User: The target is a DUF3224 family protein from Burkholderiales, and the starting binder is a nanobody, with residues numbered sequentially along each chain.
Target sequence: MLAFGTVKLKGMDEKFDQNTGLTRSLVNHRYNGDIDAEARFECLTYAPCANTASFVGLEYLSGRIGGRTGGFILQHVGSIKAGRYESTLNVLSGSGTGDLAGIRGHGCTTWDGGAEQSSQVLLEYTFE
Starting nanobody: EVQLVESGGGLVQAGGSLRLSCVASGIDVSIYAIAWYRQPPGNERDWVATIGSTSIYYADSVKGRFTVSRDNAKNTLYLQMNSLEPEDTATYYCWDRFNLIWGQGTLVTVSS

The predicted pose of the binder on its target:
Amino acid sequence: MLAFGTVKLKGMDEKFDQNTGLTRSLVNHRYNGDIDAEARFECLTYAPCANTASFVGLEYLSGRIGGRTGGFILQHVGSIKAGRYESTLNVLSGSGTGDLAGIRGHGCTTWDGGAEQSSQVLLEYTFE
Amino acid sequence: EVQLVESGGGLVQAGGSLRLSCVASGIDVSIYAIAWYRQPPGNERDWVATIGSTSIYYADSVKGRFTVSRDNAKNTLYLQMNSLEPEDTATYYCWDRFNLIWGQGTLVTVSS
Repeated sequence: MLAFGTVKLKGMDEKFDQNTGLTRSLVNHRYNGDIDAEARFECLTYAPCANTASFVGLEYLSGRIGGRTGGFILQHVGSIKAGRYESTLNVLSGSGTGDLAGIRGHGCTTWDGGAEQSSQVLLEYTFE
Repeated sequence: EVQLVESGGGLVQAGGSLRLSCVASGIDVSIYAIAWYRQPPGNERDWVATIGSTSIYYADSVKGRFTVSRDNAKNTLYLQMNSLEPEDTATYYCWDRFNLIWGQGTLVTVSS
């Protein structure tokens, strides 16, 4: 099954660790489209220079995908290069709740650098 | 288009105070986490403080002397700098880590 959606930033708090150069972020997201959910993303980011960064994190989504209601966790591994975001997504096995129990999947997020300040998400998912 | 524009820098005597402004456009300062950095002459940029949607963090070197605040209606951040020391002399920048956007900077010179 394929899900397309957009994700918007709804709030962000960050703590920079001067000793390691890592930033810890707590981010609130809103998904719209085939994914209709509120989400909380916890990530670590390393930005060694002005126009590049790498990040990893886990995102808890609560809402709907494809008409099924529940929660699940997305793992993100991504980069920012010259203002362009790309991340690879994996559904964490065993994280599905409610009607999303047994959800598995993978996908990607891209930010096209538009003025709307949102990203596009694509998720291919199945149920075990 | 995201932009950050700093202002309010100038020459000040040691022990004095100065307030810097960072006007944002293209992002909502109540949602995004924005940092203040400073670059002393001939040195690398150093982190000063970060203000997020619910939290504020300061570098140890400025705690108790510097305060960050936000005016959401003006989409503006402020850096209030008190008890200034000559080592606070630097160009001060705003940084949006999410979009990797820096402001142009504003120069603060603290004379003894």
Structures and binding effects alike are computed, the effects from how a structure prediction model scores the interface; nothing here is measured. The starting design is the first running best. Round one makes two mutations: isoleucine 31 to asparagine in CDR1 and tyrosine 57 to aspartate in CDR2. Ile31 packs on the target's Leu9 and Lys10 and pairs backbone to backbone with its Met12; Tyr57 packs on the target's Glu14 and Lys15. Do they improve, impair or maintain predicted binding?

Model: They are predicted to maintain it, so the running best stays. Asp57 forms a salt bridge with the target's Lys15, but Asn31 keeps only the packing on Lys10. The new charge pair may roughly offset what position 31 gives up.

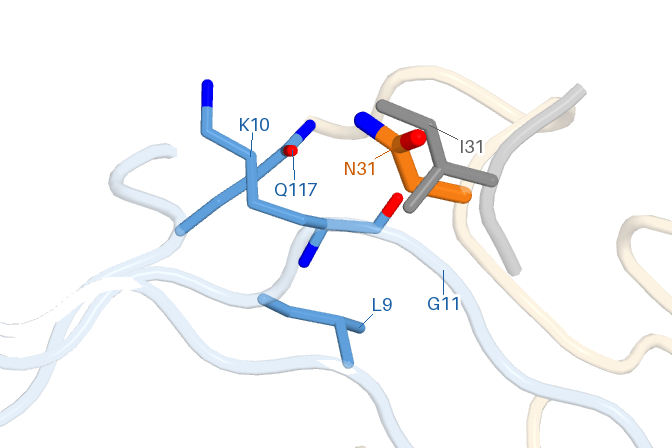
Isoleucine 31 to asparagine, old side chain gray and new one orange, beside the target's Leu9, Lys10, Gly11 and Gln117 in blue. The close-ups each come from a single predicted structure, whose polar contacts are dashed; the text goes by what most predictions agree on, which may be fewer bonds.

User: Next, from the same design, glycine 26 to tyrosine in CDR1 and serine 53 to arginine in CDR2. Gly26 only grazes the target's Gln117. Ser53 hydrogen-bonds with the target's Met12 and Asp13, through both its backbone and its side chain. A help, a hindrance, or neither for predicted binding?

Model: Neither, really, by the prediction; the running best is unchanged. Tyr26 still just grazes Gln117. Arg53 keeps the backbone bonds to Met12 and Asp13 and packs on the target's Gly11, though the side-chain bonds go. A positive charge near Asp13 is at least compatible, which may be why the swap is tolerated.

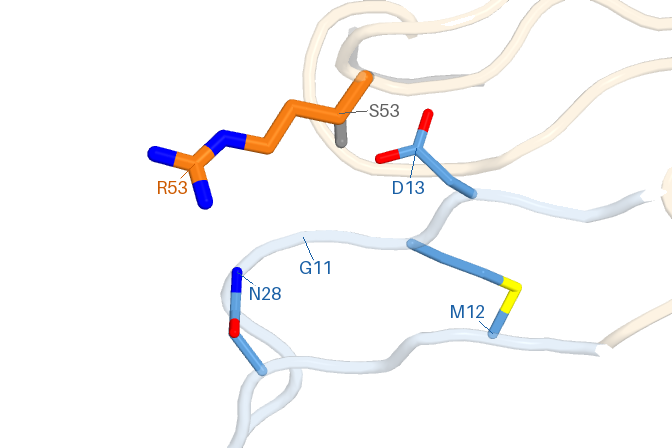
Serine 53 to arginine, near the target's Gly11, Met12, Asp13 and Asn28.

User: Now three mutations: isoleucine 31 to glycine and tyrosine 32 to phenylalanine in CDR1, and arginine 97 to phenylalanine in CDR3. Ile31 has the contacts described earlier, Tyr32 packs on the target's Leu9, and Arg97 forms a salt bridge with its Glu14. Is predicted recognition compromised?

Model: Yes, severely, according to the model, and the running best stands. The variant's placement on the target is too uncertain to read any new contacts. Phenylalanine cannot replace arginine's charge opposite Glu14, a plausible part of the loss, but the three changes can't be separated.

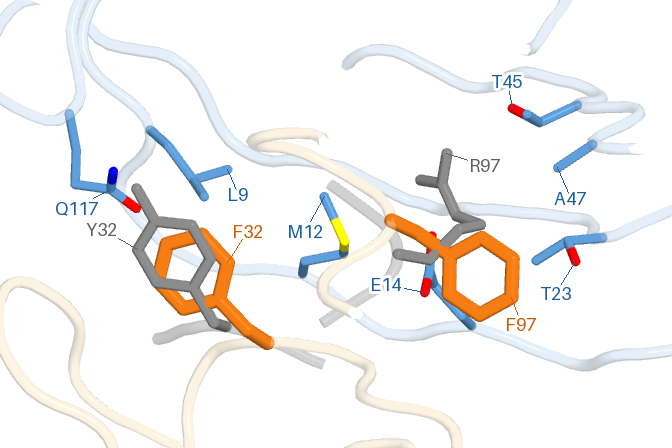
Arginine 97 to phenylalanine and tyrosine 32 to phenylalanine, with the target's Leu9, Met12, Glu14 and Thr45 among the residues drawn.

User: Tyrosine 32 to asparagine, then, together with arginine 97 to isoleucine. Again Tyr32 starts on the target's Leu9 and Arg97 is paired with its Glu14. What does this do to the predicted strength of the complex?

Model: It is predicted to weaken it greatly, so neither mutation is carried forward. Once more the model gives no dependable placement, hence no new contacts to report. Isoleucine offers Glu14 neither charge nor a hydrogen bond, which may contribute; the share due to Asn32 is unknown.

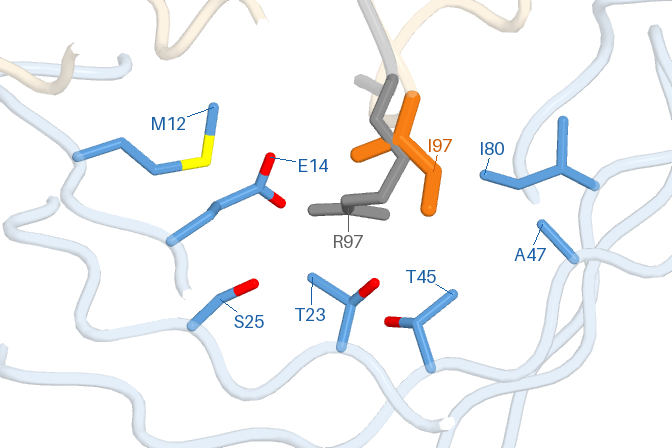
Arginine 97 to isoleucine, with the target's Met12, Glu14, Thr23 and Thr45 among the residues drawn.

User: Imagine a version that differs from the running best only by isoleucine 31 to leucine and phenylalanine 98 to arginine, the latter in CDR3. Phe98 packs on the target's Met12, Tyr85 and Trp111, and its backbone hydrogen-bonds to Tyr85. How would its predicted affinity compare?

Model: Higher than the reference, by the prediction, so both mutations are carried forward into a new running best. Leu31 repeats the contacts of Ile31. Arg98 packs on the target's Leu9 and Met12 instead, and the neighboring Arg97 gains a hydrogen bond to the target's Thr45. That extra polar contact may help, but the two mutations arrive together.

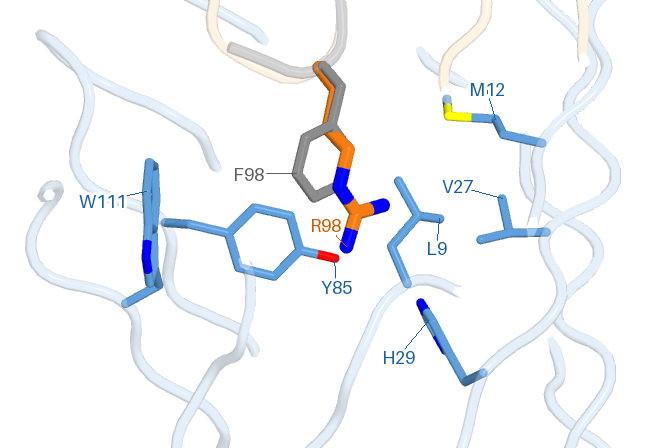
Phenylalanine 98 to arginine, among the target's Leu9, Met12, His29, Tyr85 and Trp111.

User: On that new design, take alanine 33 to lysine in CDR1, serine 55 to histidine in CDR2 and arginine 97 to asparagine. Ala33 packs on the target's Met12 and Glu14, Ser55 hydrogen-bonds to its Asp13, and Arg97 holds Glu14 by a salt bridge while bonding to Ser25 and Thr45. Would you estimate better, worse or unchanged binding?

Model: Much worse, as predicted, and the running best stays put. No reliable placement emerges, so the new contacts are unknown. Lysine is far bulkier than alanine where the binder sits close to Met12 and Glu14, one possible cause among three mutations.

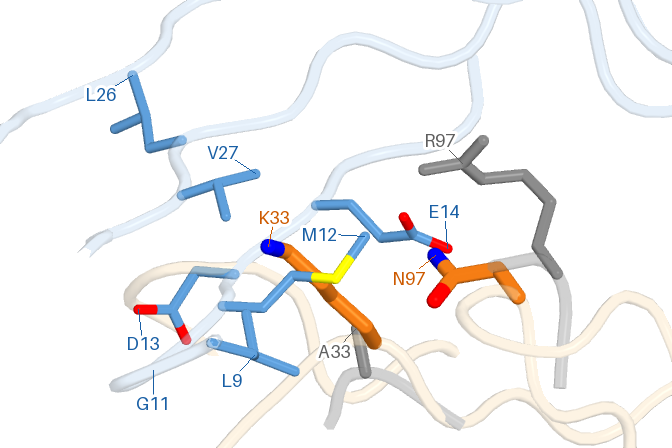
Arginine 97 to asparagine and alanine 33 to lysine, the variant laid onto the earlier design's pose, near the target's Met12, Asp13 and Glu14.

User: Serine 53 to arginine returns, now with tyrosine 57 to glutamine and leucine 100 to asparagine in CDR3. Ser53 and Tyr57 touch Met12 and Asp13, and Glu14 and Lys15, respectively; Leu100 packs on the target's Asn51, Thr52 and Ile80. Your verdict on predicted binding: help, hindrance, or neither?

Model: Neither, by the model's estimate, so the running best is kept. Arg53 again packs on Gly11 and keeps its backbone bonds. Gln57 packs on Lys15 and Phe16, and its side chain bonds to Phe16's backbone. Asn100 bonds to Asn51 but loses the packing on Ile80, so polar gains may be balancing lost greasy contact.

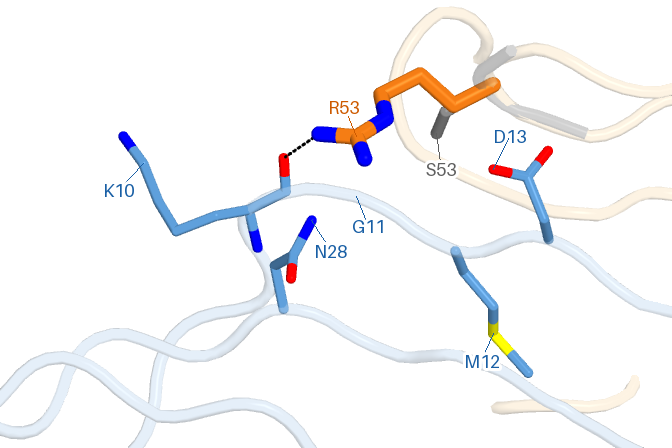
Serine 53 to arginine in the newer design, near the target's Lys10, Gly11, Met12, Asp13 and Asn28.

User: Does pairing valine 29 to isoleucine in CDR1 with asparagine 99 to phenylalanine in CDR3 compromise predicted recognition? Val29 has no steady contact with the target, and Asn99 merely brushes its Gly83 and Trp111.

Model: Yes, the prediction is plainly worse, and the running best holds. Ile29 still has no steady contact, while Phe99 packs on Trp111. Elsewhere, Ala33 loses Met12, Arg97 its packing on Glu14, and Arg98 its packing on Leu9. Those losses may outweigh one new aromatic contact.

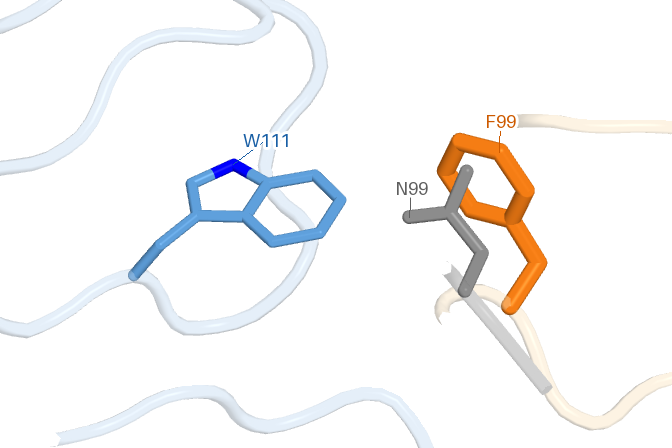
Asparagine 99 to phenylalanine, beside the target's Trp111.

User: Tyrosine 57 to glutamine again, this time with arginine 97 to serine. Tyr57 packs on the target's Glu14 and Lys15; Arg97 has its salt bridge to Glu14 and bonds to Ser25 and Thr45. What happens to the predicted strength of the complex?

Model: It is predicted to increase, and both mutations join the running best. Gln57 packs on Lys15 and its side chain bonds to the backbone of Phe16; Ser97 keeps a hydrogen bond to Glu14. Glutamine's polar side chain suits that new bond, but the contacts don't explain why losing the salt bridge is affordable.

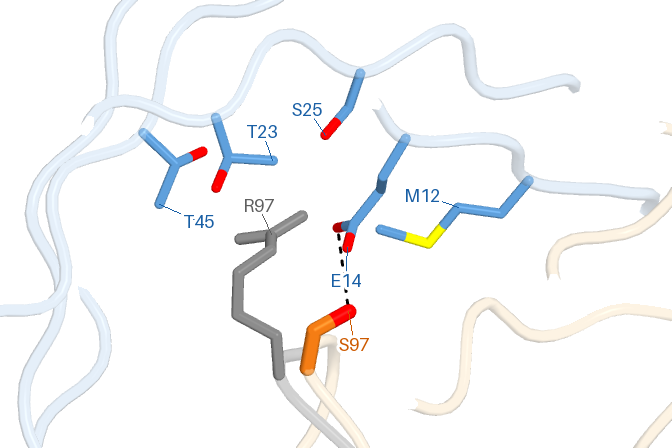
Arginine 97 to serine, facing the target's Met12, Glu14, Thr23, Ser25 and Thr45.

User: Picture the updated running best changed only by glycine 26 to serine, tyrosine 32 to glycine and alanine 59 to leucine, the last in CDR2. Gly26 grazes the target's Gly114, Tyr32 packs on Leu9, and Ala59 grazes Gln18. How does predicted affinity compare?

Model: Lower than the reference, by the prediction, so nothing is carried forward. Positions 26 and 59 still make only glancing contact. Gly32 has no side chain to pack on Leu9, a likely contributor, and Arg98 also loses its packing on Met12 and its bond to the target's His29.

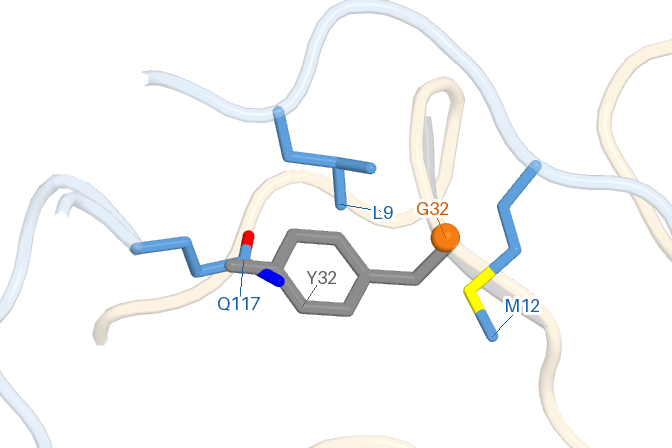
Tyrosine 32 to glycine, near the target's Leu9, Met12 and Gln117.

User: Three more mutations: leucine 31 to arginine, tyrosine 32 to histidine and serine 53 to glutamate. Leu31 packs on the target's Leu9, Lys10 and Gly11; Tyr32 on Leu9; Ser53 packs on Gly11 and bonds to Met12 and Asp13. Improved, impaired or maintained binding?

Model: Impaired, the model predicts, leaving the running best as it was. His32 still packs on Leu9, and the backbone bonds at 31 and 53 survive. But Arg31 sits near Lys10 and Glu53 near Asp13, so like charges probably repel at both places.

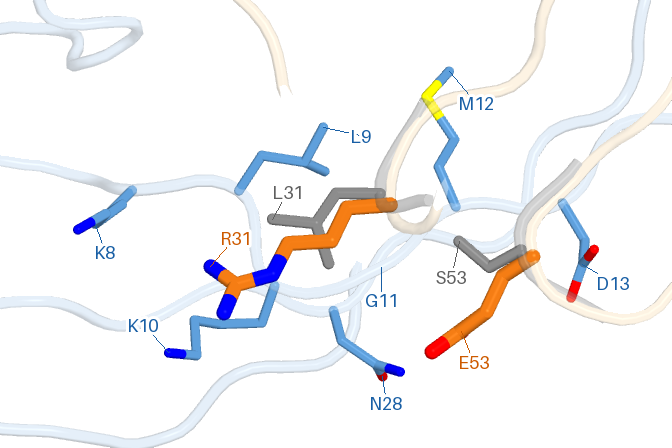
Serine 53 to glutamate and leucine 31 to arginine, near the target's Lys10, Gly11, Met12 and Asp13.

User: What's your verdict on serine 97 to tyrosine plus arginine 98 to phenylalanine? Ser97 hydrogen-bonds to the target's Glu14; Arg98 packs on Leu9, Met12 and Trp111 and bonds to His29. Does the pair help or hinder predicted binding, or do neither?

Model: A large hindrance, in the prediction, so the running best remains. Tyr97 packs on Glu14 and Thr23 without the hydrogen bond. Phe98 packs on Met12, Tyr85 and Trp111, with a backbone bond to Tyr85, but cannot supply arginine's charge or its bond to His29. Lost polar contacts may matter here, though the two changes are not separated.

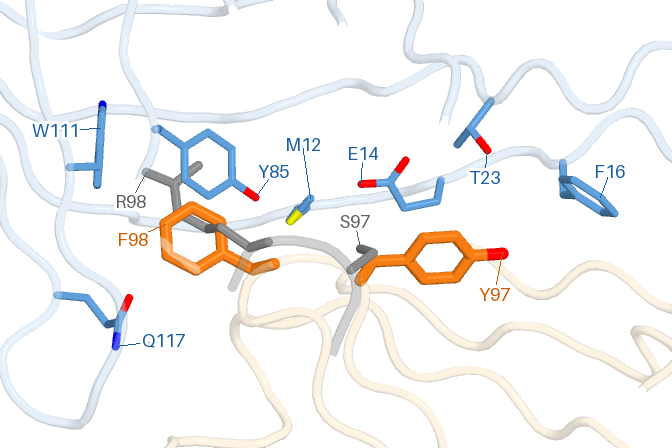
Arginine 98 to phenylalanine and serine 97 to tyrosine, with the target's Met12, Glu14, Tyr85 and Trp111 among the residues drawn.

User: Is predicted recognition compromised by tyrosine 32 to phenylalanine, serine 53 to glutamine and threonine 54 to serine, the last also in CDR2? Tyr32 packs on the target's Leu9, Ser53 is bonded to Met12 and Asp13, and Thr54 bonds to Asp13 by backbone and side chain.

Model: Yes, it is predicted to be worse, and the running best is retained. Phe32 still packs on Leu9 and Ser54 keeps both bonds. Gln53 bonds to Lys10's backbone rather than using its side chain on Met12's, and Leu31 loses Leu9. These small shifts don't clearly explain the result.

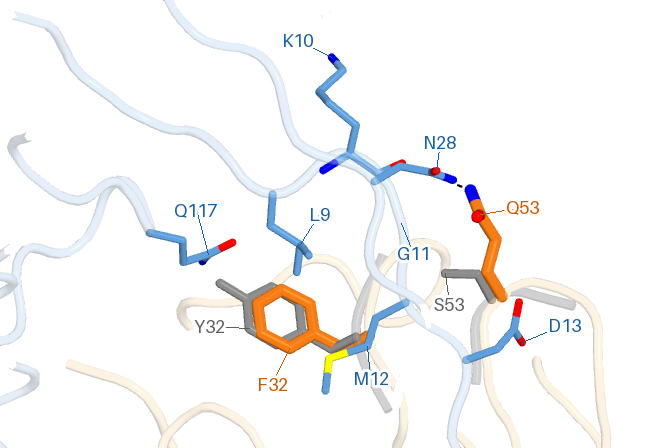
Serine 53 to glutamine and tyrosine 32 to phenylalanine, with the target's Leu9, Lys10, Met12 and Asp13 among the residues drawn.

User: Serine 53 to proline, with threonine 54 to serine once more. The old residues make the same bonds to the target's Met12 and Asp13 as before. What is the effect on the predicted strength of the complex?

Model: A large weakening, as modelled, so the running best doesn't move. Ser54 again keeps its bonds to Asp13. Pro53 packs on Met12 and Asp13, but every hydrogen bond at that position disappears. Proline's restricted, ring-closed backbone is a likely reason.

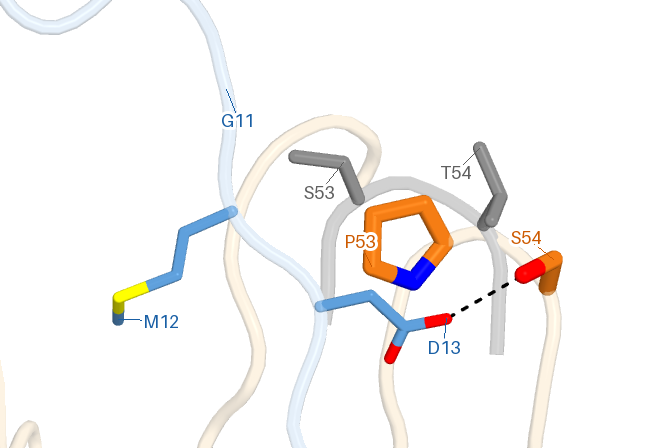
Serine 53 to proline and threonine 54 to serine, near the target's Gly11, Met12 and Asp13.

User: Suppose the only differences from the running best are leucine 31 to valine, serine 53 to aspartate and leucine 100 to valine. Leu31 packs on the target's Leu9, Lys10 and Gly11, Ser53 bonds to Met12 and Asp13, and Leu100 packs on Asn51, Thr52, Ala53 and Ile80. Where does the predicted affinity land?

Model: Far below the reference, by the prediction; all three are dropped. Val31 packs only on Lys10, and Val100 keeps just Asn51 and Ile80. Asp53 retains its backbone bonds but sits near the like-charged Asp13. Shorter side chains and charge repulsion could both contribute.

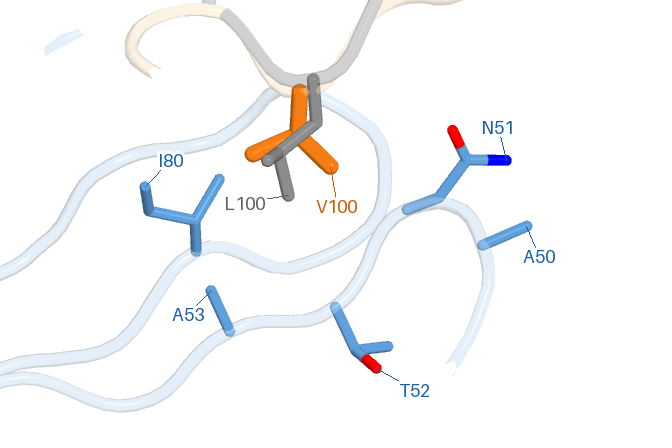
Leucine 100 to valine, among the target's Asn51, Thr52, Ala53 and Ile80.

User: Now serine 55 to leucine and alanine 59 to glutamine in CDR2, with tryptophan 95 to methionine in CDR3. Ser55 hydrogen-bonds to the target's Asp13 through backbone and side chain, Ala59 grazes Gln18, and Trp95 packs on Ala47. Do you estimate a gain, a loss or no change in binding?

Model: A gain is predicted, and all three mutations enter the running best. Leu55 keeps the backbone bond and packs on Asp13; Gln59 still grazes Gln18, and Met95 has no steady contact. Nearby, Thr50 now packs on Glu14, Asn99 bonds to Trp111 and Ile101 packs on Gly113. The direct contacts don't show which mutation deserves credit.

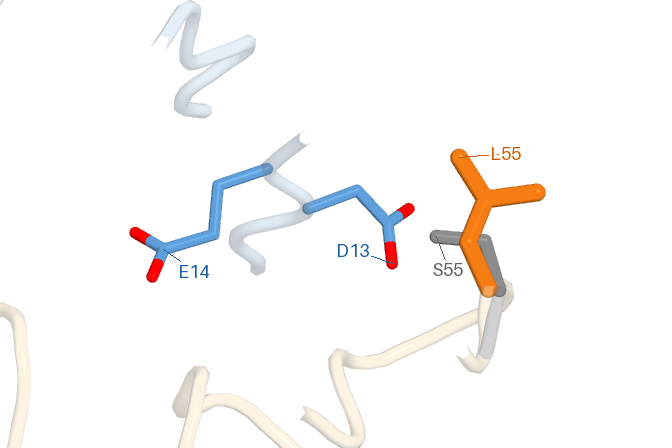
Serine 55 to leucine, beside the target's Asp13 and Glu14.

User: From there, glutamine 59 back to alanine, arginine 98 to phenylalanine and asparagine 99 to tyrosine. Gln59 grazes the target's Gln18. Arg98 packs on Leu9, Met12, Trp111 and Glu116, with a salt bridge to Glu116 and a bond to His29. Asn99 bonds to Trp111 and packs on Gly114. Help, hindrance or neither, as predicted?

Model: A strong hindrance, by the prediction, so the running best is untouched. Ala59 still grazes Gln18. Phe98 packs only on Leu9 and Met12, while Tyr99 packs on Trp111 and bonds to Gln117's backbone. Losing arginine's charge opposite Glu116 is a plausible cause, though not an isolated one.

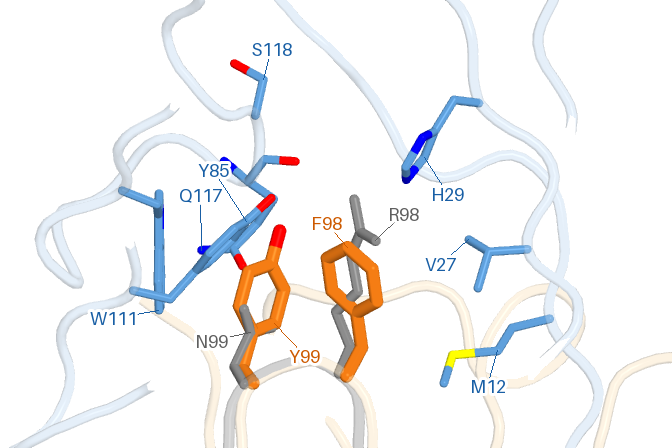
Arginine 98 to phenylalanine and asparagine 99 to tyrosine, with the target's Met12, His29, Tyr85 and Trp111 among the residues drawn.

User: Do alanine 33 to methionine and serine 53 to tyrosine compromise predicted recognition? Ala33 packs on the target's Met12 and Glu14, and Ser53 bonds to Met12 and Asp13.

Model: Yes, badly, in the prediction, and neither is kept. The model can't place this variant dependably, so new contacts can't be described. Both replacements are much larger than the residues they displace, and crowding is a reasonable suspicion.

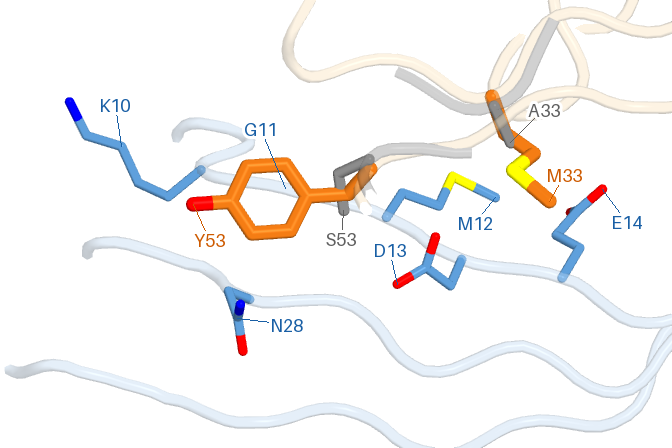
Serine 53 to tyrosine and alanine 33 to methionine, with the target's Met12, Asp13 and Glu14 among the residues drawn.

User: Which design is the overall best, and what does this target want from a binder?

Model: The best is the running best set by the round with leucine 55, glutamine 59 and methionine 95. It also carries leucine 31, glutamine 57, serine 97 and arginine 98, and is predicted to bind far better than the start.
Final nanobody: EVQLVESGGGLVQAGGSLRLSCVASGIDVSLYAIAWYRQPPGNERDWVATIGSTLIQYQDSVKGRFTVSRDNAKNTLYLQMNSLEPEDTATYYCMDSRNLIWGQGTLVTVSS

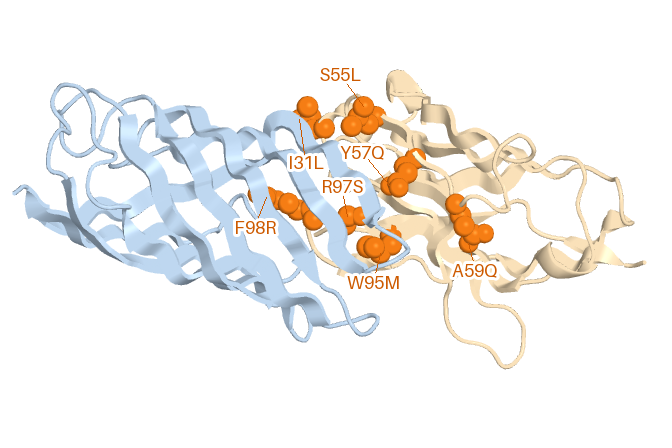
The whole final complex, target pale blue and binder pale orange, with side chains that differ from the start as orange spheres.

The predictions favor a snug, mostly polar grip on the target's stretch from Leu9 to Phe16. In CDR1, position 31 suits leucine, and position 32 is best left as tyrosine: every replacement there sits in a losing combination. Position 33 favors small alanine; lysine and methionine both appear in severe losses.

In CDR2, serine 53 is the safest choice beside Met12 and Asp13. Arginine is tolerated twice, while acids, glutamine, proline and tyrosine all accompany losses. Threonine 54 holds Asp13, leucine at 55 is compatible with a gain, and glutamine at 57 can reach Phe16's backbone.

In CDR3, serine at 97 can bond to Glu14, and arginine at 98 can reach His29 and Glu116; each return to phenylalanine at 98 accompanies a large loss. Leucine 100 fills the area around Asn51 and Ile80, and asparagine 99 looks preferable to large aromatics.

What to avoid, then, is acid near Asp13, added positive charge near Lys10, and bulk at position 33. Since every round combines mutations, these remain preferences to test one at a time, not proven rules.